Designing a minibinder for a DUF1768 domain-containing protein

The target is a DUF1768 domain-containing protein, possibly just one domain of it. Its binding site spans loops and helices, mixing basic side chains with aromatic and acidic ones.

Target sequence: MYKVEPDAIVAFRGAYRFLSNFWPAEVEIDGVVYPTTEHAFQAQKTLSERWRRYIARQNSPGLAKKVGRDLELREDWEEVKLDVMMGTLAIKFGIHEDLGDKLLATGRRQLVEGNRWGDTFWGCVQRKGIWVGENHLGRTLMRIRSLLRNEREIGSK

Starting binder, 63 residues: MEKTPEEEAREIIREYGDSPEDLAQAVDEALSSPGGLSPETKEALRRLGKEEIRRRREELRRQ

Structure prediction before any mutation:
Amino acid sequence: MYKVEPDAIVAFRGAYRFLSNFWPAEVEIDGVVYPTTEHAFQAQKTLSERWRRYIARQNSPGLAKKVGRDLELREDWEEVKLDVMMGTLAIKFGIHEDLGDKLLATGRRQLVEGNRWGDTFWGCVQRKGIWVGENHLGRTLMRIRSLLRNEREIGSK
Amino acid sequence: MEKTPEEEAREIIREYGDSPEDLAQAVDEALSSPGGLSPETKEALRRLGKEEIRRRREELRRQ
Repeated sequence: MYKVEPDAIVAFRGAYRFLSNFWPAEVEIDGVVYPTTEHAFQAQKTLSERWRRYIARQNSPGLAKKVGRDLELREDWEEVKLDVMMGTLAIKFGIHEDLGDKLLATGRRQLVEGNRWGDTFWGCVQRKGIWVGENHLGRTLMRIRSLLRNEREIGSK
Repeated sequence: MEKTPEEEAREIIREYGDSPEDLAQAVDEALSSPGGLSPETKEALRRLGKEEIRRRREELRRQ
């Protein structure tokens, strides 16, 4: 069970859709420009530049995700995947100042990637009023929000 | 008693309010995810979602 606060943002839709990896936000990693952080994340599953560029050209983040599922994974993927997500999202919210502002506007509210697709690693699913999952996407977003807040406070001095 | 694939797909569609972009993103995510929904529900969602996205876009143009 994942404890969800009463004021948590639990749906990345409407005003909060920008929190999703599916939101259009170009990020560049190792010379390749990805249309979304989903494209970028899926591409990091391989060390092949050819496959990374192929993933970057997918017409939707969902198609990029499908390609990523069929990749031959880099040997260390399970060890690096959280760091890859952290780095990818840090670029998204650091480079796109408007998205960084929106992330900061969520204040200190808990961020939970609620989903109906069964993803209990990156998000949580709600079953009979109980949240199940590890919410690694939400935890990463909250960490980036904290880092971004501190950076802007220092910069304003 | 059990929900049909179409009934389940319509429930998902209702969760995404009036925004056609929210629904389009959700459909893309649902169809690309390996779990959580039966293949029959995914097919219903693809079909009903596409029609509802179109309808919501038309409604926004009139506003």

All structures and outcomes here are computed predictions, and none comes from an assay. Every edit is to the binder, and each mutant is made from and compared with the incumbent, the best design so far.

Q: Gln25, in the second helix, hydrogen-bonds to target Arg17 and Ser20 and lies against target Phe22. After Gln25 to His, does the binder hold on as well as before?

A: No, it is predicted to hold on less well. His25 meets target Phe22 and Pro24 and bonds to Arg17 through its backbone, but loses Ser20. The rigid ring may fit this spot poorly.

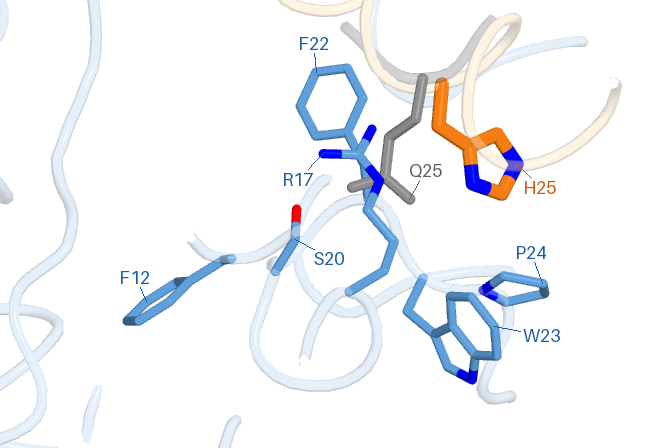
Gln25 to His near target Arg17, Ser20 and Phe22, with the old side chain gray, the new one orange and target residues blue. These views use one predicted model apiece and draw its polar contacts as dashes; the text follows the consensus of the predictions, so the two can differ.

Q: Asp28, on the same helix, touches target Phe22 and hydrogen-bonds to target Ser60 and the Gly62 backbone. How does Asp28 to Glu, together with Gln25 to Gly, alter recognition?

A: Predicted recognition worsens. Glu28 keeps those bonds, but Gly25 retains only a backbone bond to target Arg17, and binder Asp22 loses its salt bridge to that arginine. Glycine may loosen the helix, though either edit could be responsible.

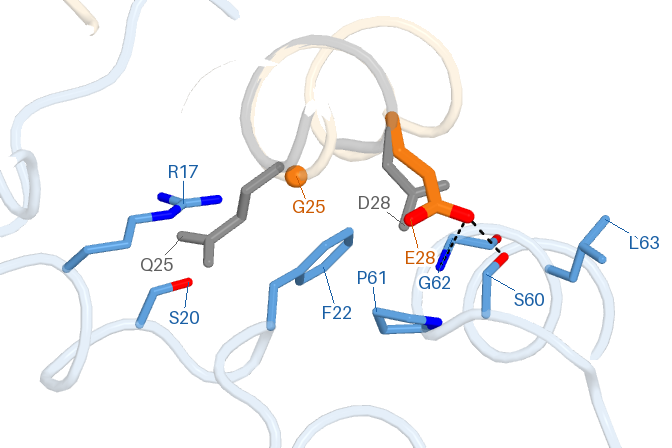
Asp28 to Glu and Gln25 to Gly, with target Arg17, Phe22, Ser60 and Gly62.

Q: Glu21, early in the second helix, only grazes target Arg17. What is the call on Glu21 to Pro: keep, cut or indifferent?

A: Cut; modelled binding worsens. Pro21 makes no lasting contact, and binder Asp22 and Gln25 lose their links to target Arg17 and Ser20, respectively. Proline's constrained backbone probably shifts these neighbours.

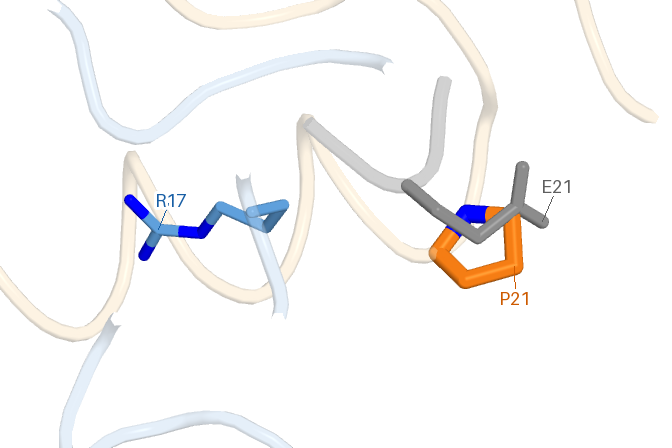
Glu21 to Pro beside target Arg17.

Q: Is Glu21 to Asp, a shorter acid at the same spot, harmful or helpful?

A: Neither, the prediction suggests. Asp21 forms a salt bridge with target Arg17, yet the incumbent stays. An extra charge pair at the edge of an interface may be worth little.

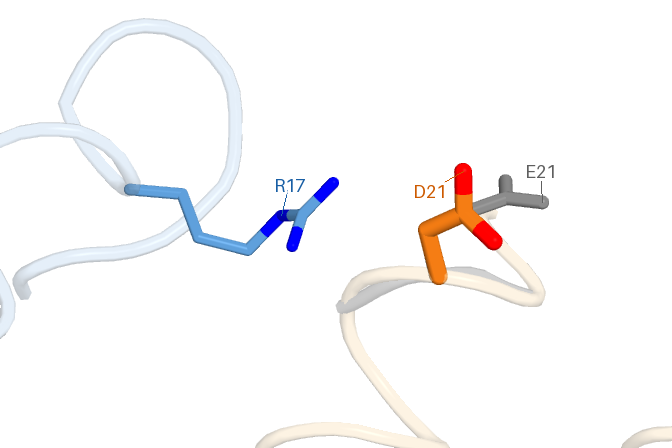
Glu21 to Asp beside target Arg17.

Q: Tyr16, in the first helix, rests against target Arg13. Does Tyr16 to Asp hurt binding?

A: No, predicted binding is essentially unchanged, and the incumbent stays. Asp16 gains a salt bridge to target Arg17, while binder Asp22 and Gln25 lose hydrogen bonds. The gains and losses may cancel.

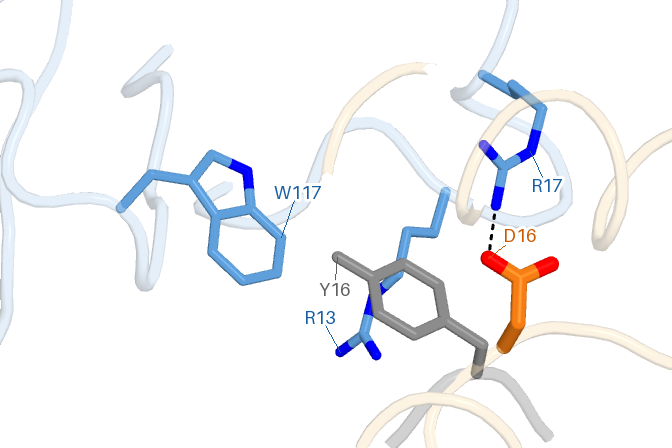
Tyr16 to Asp, with target Arg13, Arg17 and Trp117.

Q: Glu11 forms a salt bridge with target Arg116, Tyr16 meets target Arg13, Ala26 brushes target Trp117, and loop residue Leu37 packs against it. With Glu11 to Arg, Tyr16 to Lys, Ala26 to Arg and Leu37 to His, does the mutant hold on as well?

A: No, its predicted hold is far weaker, and no reliable bound arrangement emerges. Adding positive charge opposite an arginine-rich surface plausibly causes repulsion, but the edits cannot be judged separately here.

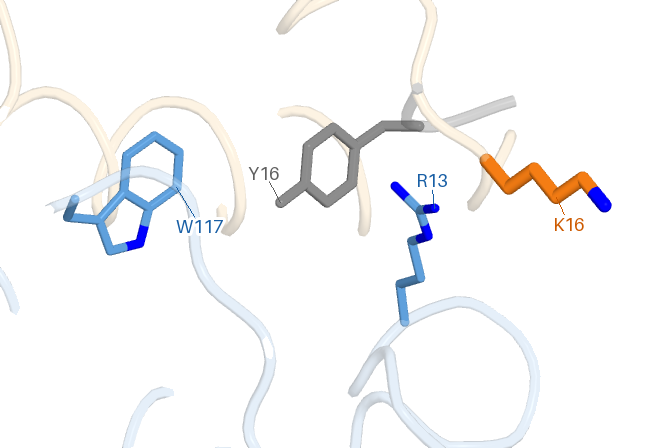
Tyr16 to Lys, overlaid on the incumbent's pose, with target Arg13 and Trp117.

Q: Ile12 and Glu15 contact target Arg116, Glu15 through a salt bridge, while Ser32 nestles against target Gly62, Lys65 and Lys66. How do Ile12 to Trp, Glu15 to Asp, Ser32 to Trp and a repeat of Gln25 to His alter recognition?

A: Predicted recognition worsens greatly, and the binder cannot be placed with confidence. The tryptophans may be too bulky, although His25 is already unfavorable alone.

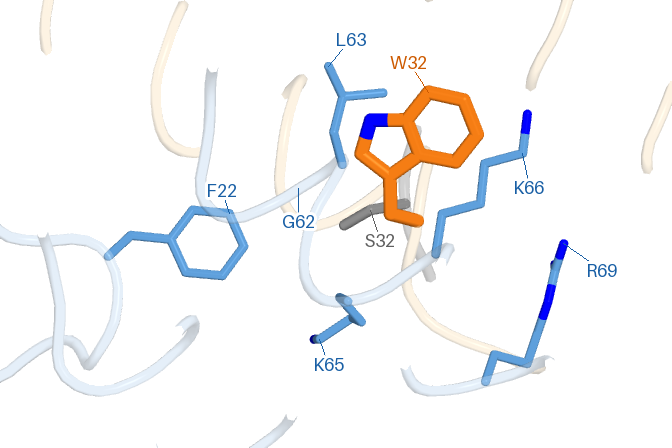
Ser32 to Trp, with target Gly62, Lys65, Lys66 and Arg69.

Q: Ser33, in the loop after the second helix, hydrogen-bonds to target Lys65 and touches target Trp117. Keep, cut or indifferent on Ser33 to Met?

A: Cut; computed binding worsens. Met33 lies against target Lys65, Trp117 and Asp119 but gives up the hydrogen bond. A greasy side chain probably suits these charged neighbours poorly.

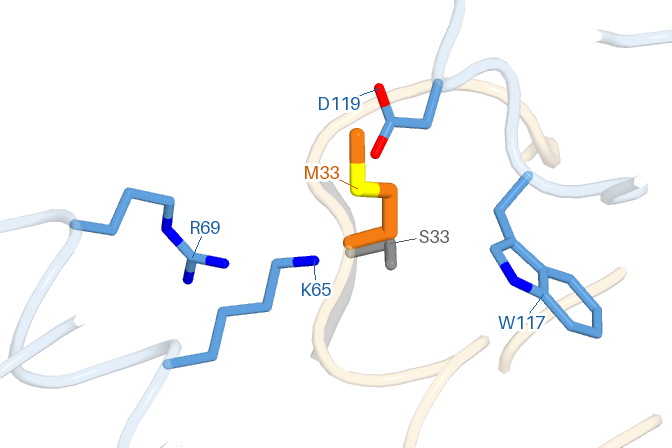
Ser33 to Met, with target Lys65, Trp117 and Asp119.

Q: At positions that meet target Lys65 and Arg13, respectively, is Ser33 to Trp plus Tyr16 to Asp harmful or helpful?

A: Harmful, by prediction. Asp16 again pairs with target Arg17, but Trp33 touches only target Trp117, and binder Glu11 and Ile12 lose target Arg116. Since Asp16 alone is neutral, the large indole is the likelier cause.

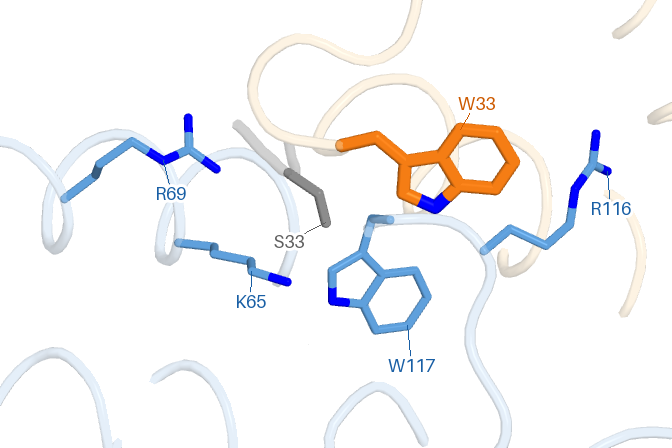
Ser33 to Trp, with target Lys65, Arg116 and Trp117.

Q: Glu29, in the second helix, sits against target Phe22 and Trp117, hydrogen-bonds to the latter and lies near target Glu113. Does Glu29 to Gln hurt binding?

A: No, it is predicted to help, and this mutant becomes the incumbent. Gln29 loses the hydrogen bond but keeps both aromatic contacts, and binder Tyr16 now reaches target Trp117. The neutral amide probably relieves repulsion from Glu113 while preserving shape.

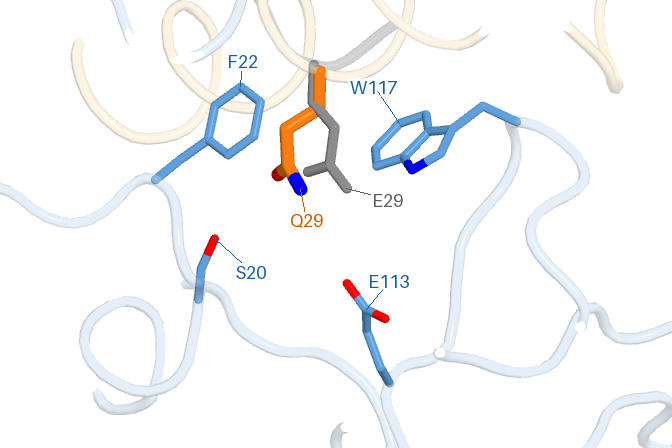
Glu29 to Gln, with target Phe22, Glu113 and Trp117.

Q: Tyr16 now touches target Arg13 and Trp117. With Tyr16 to Lys alone, does the binder hold on as well?

A: No, the modelled hold is far weaker, with no dependable pose. Because Asp is tolerated here, the likely problem is positive charge near target Arg13 more than loss of the ring.

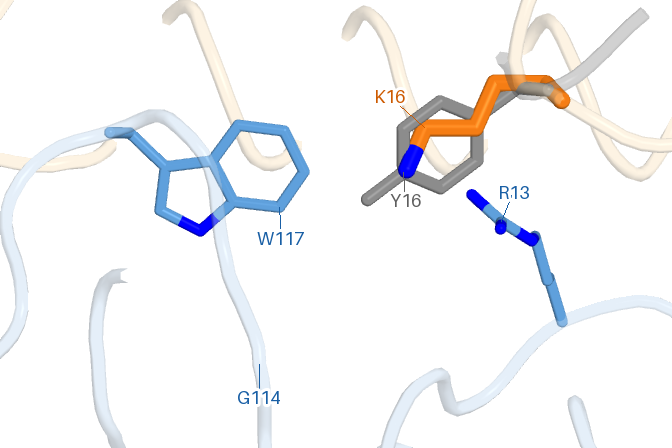
Tyr16 to Lys, overlaid on the incumbent's pose, with target Arg13, Gly114 and Trp117.

Q: Ser19, in the loop before the second helix, has no lasting contact, while Gln25 bonds to target Arg17 and Ser20. How do Ser19 to Asp and Gln25 to Ser alter recognition?

A: Predicted recognition improves, and both edits enter the incumbent. Each new residue only skims target Arg17, with Ser25 also brushing target Phe22, so the contacts do not explain the gain. Asp19 may complement the basic surface, but neither edit is isolated. Gln25's hydrogen bonds appear dispensable in this setting.

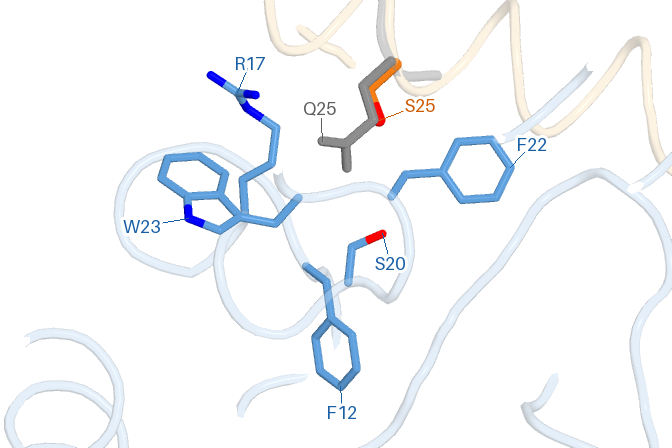
Gln25 to Ser, with target Arg17, Ser20 and Phe22.

Q: Gln29 lies against target Phe22 and Trp117, and Leu31 grazes target Lys66. Keep, cut or indifferent on Gln29 to Phe with Leu31 to Phe?

A: Cut; expected binding worsens. The rings reach the same partners as before, while binder Glu11 loses target Arg116 and binder Ser32 loses target Lys66. Extra bulk at either position may nudge the binder out of place.

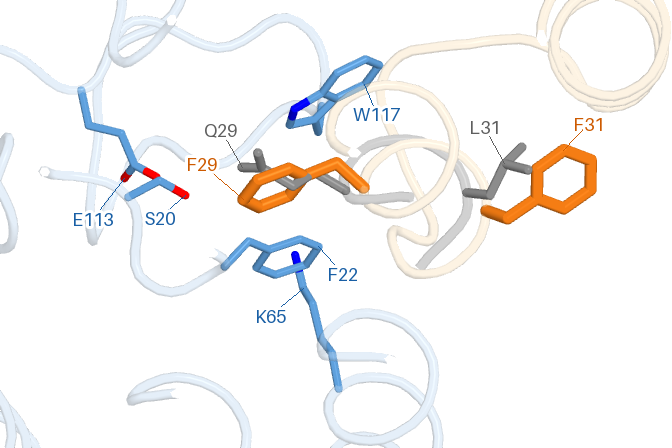
Gln29 to Phe and Leu31 to Phe, with target Phe22, Lys65 and Trp117.

Q: Asp28 bonds to target Ser60 and the Gly62 backbone, and Ala30 touches target Trp117. Is Asp28 to Leu with Ala30 to Val harmful or helpful?

A: Very harmful, according to the prediction. Leu28 rests on target Phe22, Pro61 and Gly62 without those bonds. Val30 adds contact with target Arg116, whose salt bridge to binder Glu11 disappears. Losing the polar anchor is a plausible cause, though valine may also crowd the site.

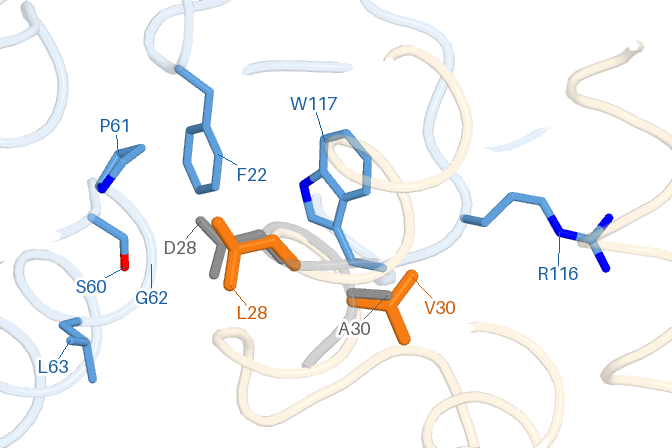
Asp28 to Leu and Ala30 to Val, with target Ser60, Gly62, Arg116 and Trp117.

Q: Tyr16 meets target Arg13 and Trp117, and loop residue Gly36 lightly touches target Arg116, Trp117 and Gly118. Does Tyr16 to Phe with Gly36 to Ala hurt binding?

A: No, computed binding is about the same, so the incumbent stays. Phe16 keeps its partners and adds Arg116, and Ala36 settles against Trp117. Binder Glu11 loses its salt bridge and Ser33 its hydrogen bond, perhaps offsetting the gains. The tyrosine hydroxyl seems unnecessary.

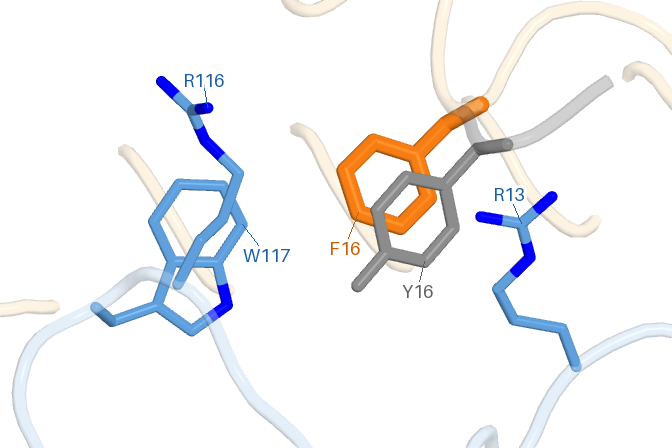
Tyr16 to Phe, with target Arg13, Arg116 and Trp117.

Q: Ser33 bonds to target Lys65, while Met1, Glu8 and Ala44 have no stable target contact. With Met1 to Val, Glu8 to Gln, Ser33 to His and Ala44 to Leu, does the mutant hold on as well?

A: Yes, and it is predicted to hold even better, so all these edits join the incumbent. His33 keeps the Lys65 bond, unlike Met or Trp, and touches target Trp117 and Asp119. That makes it a plausible contributor, but the other edits, still out of contact, could act through the binder's fold.

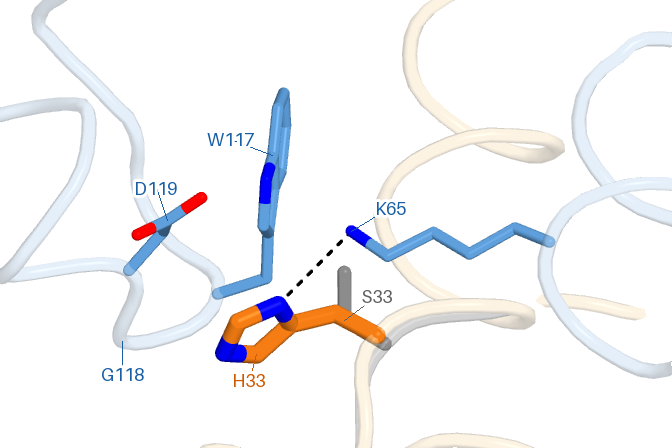
Ser33 to His, with target Lys65, Trp117 and Asp119.

Q: Asp22, in the second helix, touches target Arg13, hydrogen-bonds to the target's Gly14 backbone and forms a salt bridge with target Arg17. How does Asp22 to Tyr alter recognition?

A: Modelled recognition worsens. Tyr22 lies against target Gly14, Arg17 and Trp23 but loses both polar links. New hydrogen bonds from binder Ser25 and Gln29 to Arg17 apparently cannot replace a well-placed carboxylate.

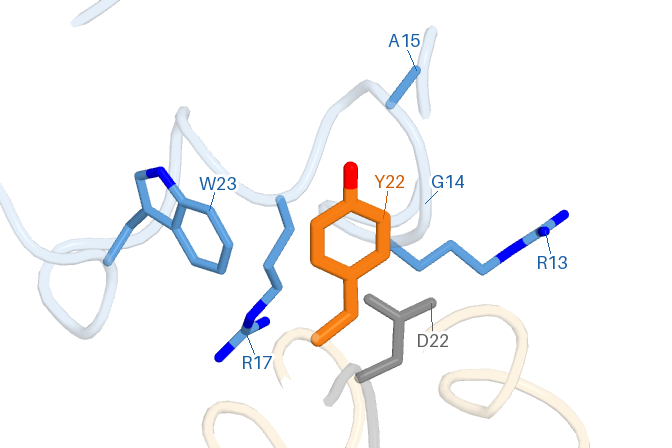
Asp22 to Tyr, with target Arg13, Gly14, Arg17 and Trp23.

Q: Glu21 still only brushes target Arg17. Keep, cut or indifferent on Glu21 to Arg?

A: Indifferent; predicted binding is flat, and the incumbent stays. Arg21 brings a like charge close to target Arg17 without evident cost, probably because this peripheral side chain has room to move.

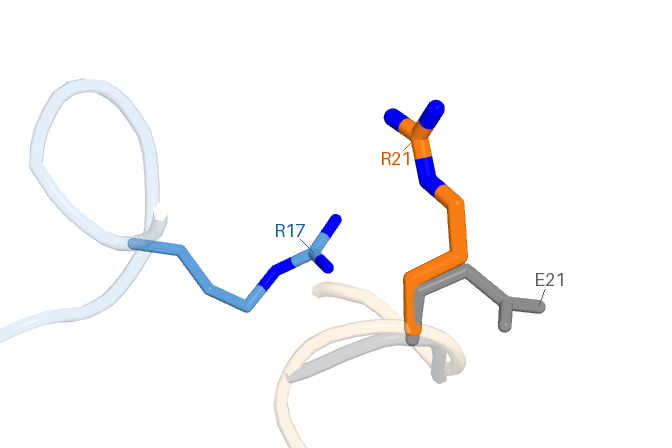
Glu21 to Arg beside target Arg17.

The best design overall carries Met1 to Val, Glu8 to Gln, Ser19 to Asp, Gln25 to Ser, Glu29 to Gln, Ser33 to His and Ala44 to Leu. It is predicted to bind far better than the starting design, with a confidently modelled interface.

Final binder: VEKTPEEQAREIIREYGDDPEDLASAVDQALSHPGGLSPETKELLRRLGKEEIRRRREELRRQ

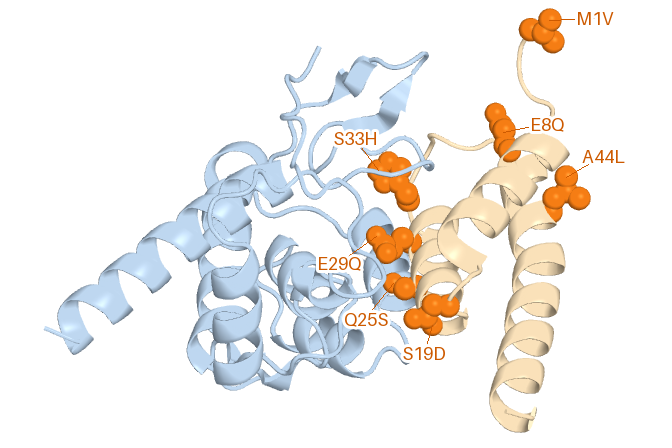
The final complex, with the target pale blue, the binder pale orange and side chains that differ from the start as orange spheres.

Against this target, the predictions favor acids facing the arginines: binder Asp22 at target Arg17 and Gly14, and binder Glu11 and Glu15 at target Arg116, with Glu15 also reaching Arg13. They favor keeping binder Asp28 as a hydrogen-bonding partner for target Ser60 and Gly62, and a small Ser32 against the helix that follows.

Target Trp117 is the main packing surface, met by binder Tyr16, Ala26, Gln29, Ala30, His33 and Leu37. The predictions prefer a neutral amide at binder position 29, near target Glu113, and a polar group at 33 that can bond to target Lys65. Ser at 25 does well alongside Asp19, while position 21 accepts either charge.

They disfavor Lys at binder position 16, Pro at 21, His at 25, Tyr at 22 and Met at 33. Mutants with bulkier hydrophobic residues across positions 28 to 32 also fare worse in the models, though those edits are only tested in combination.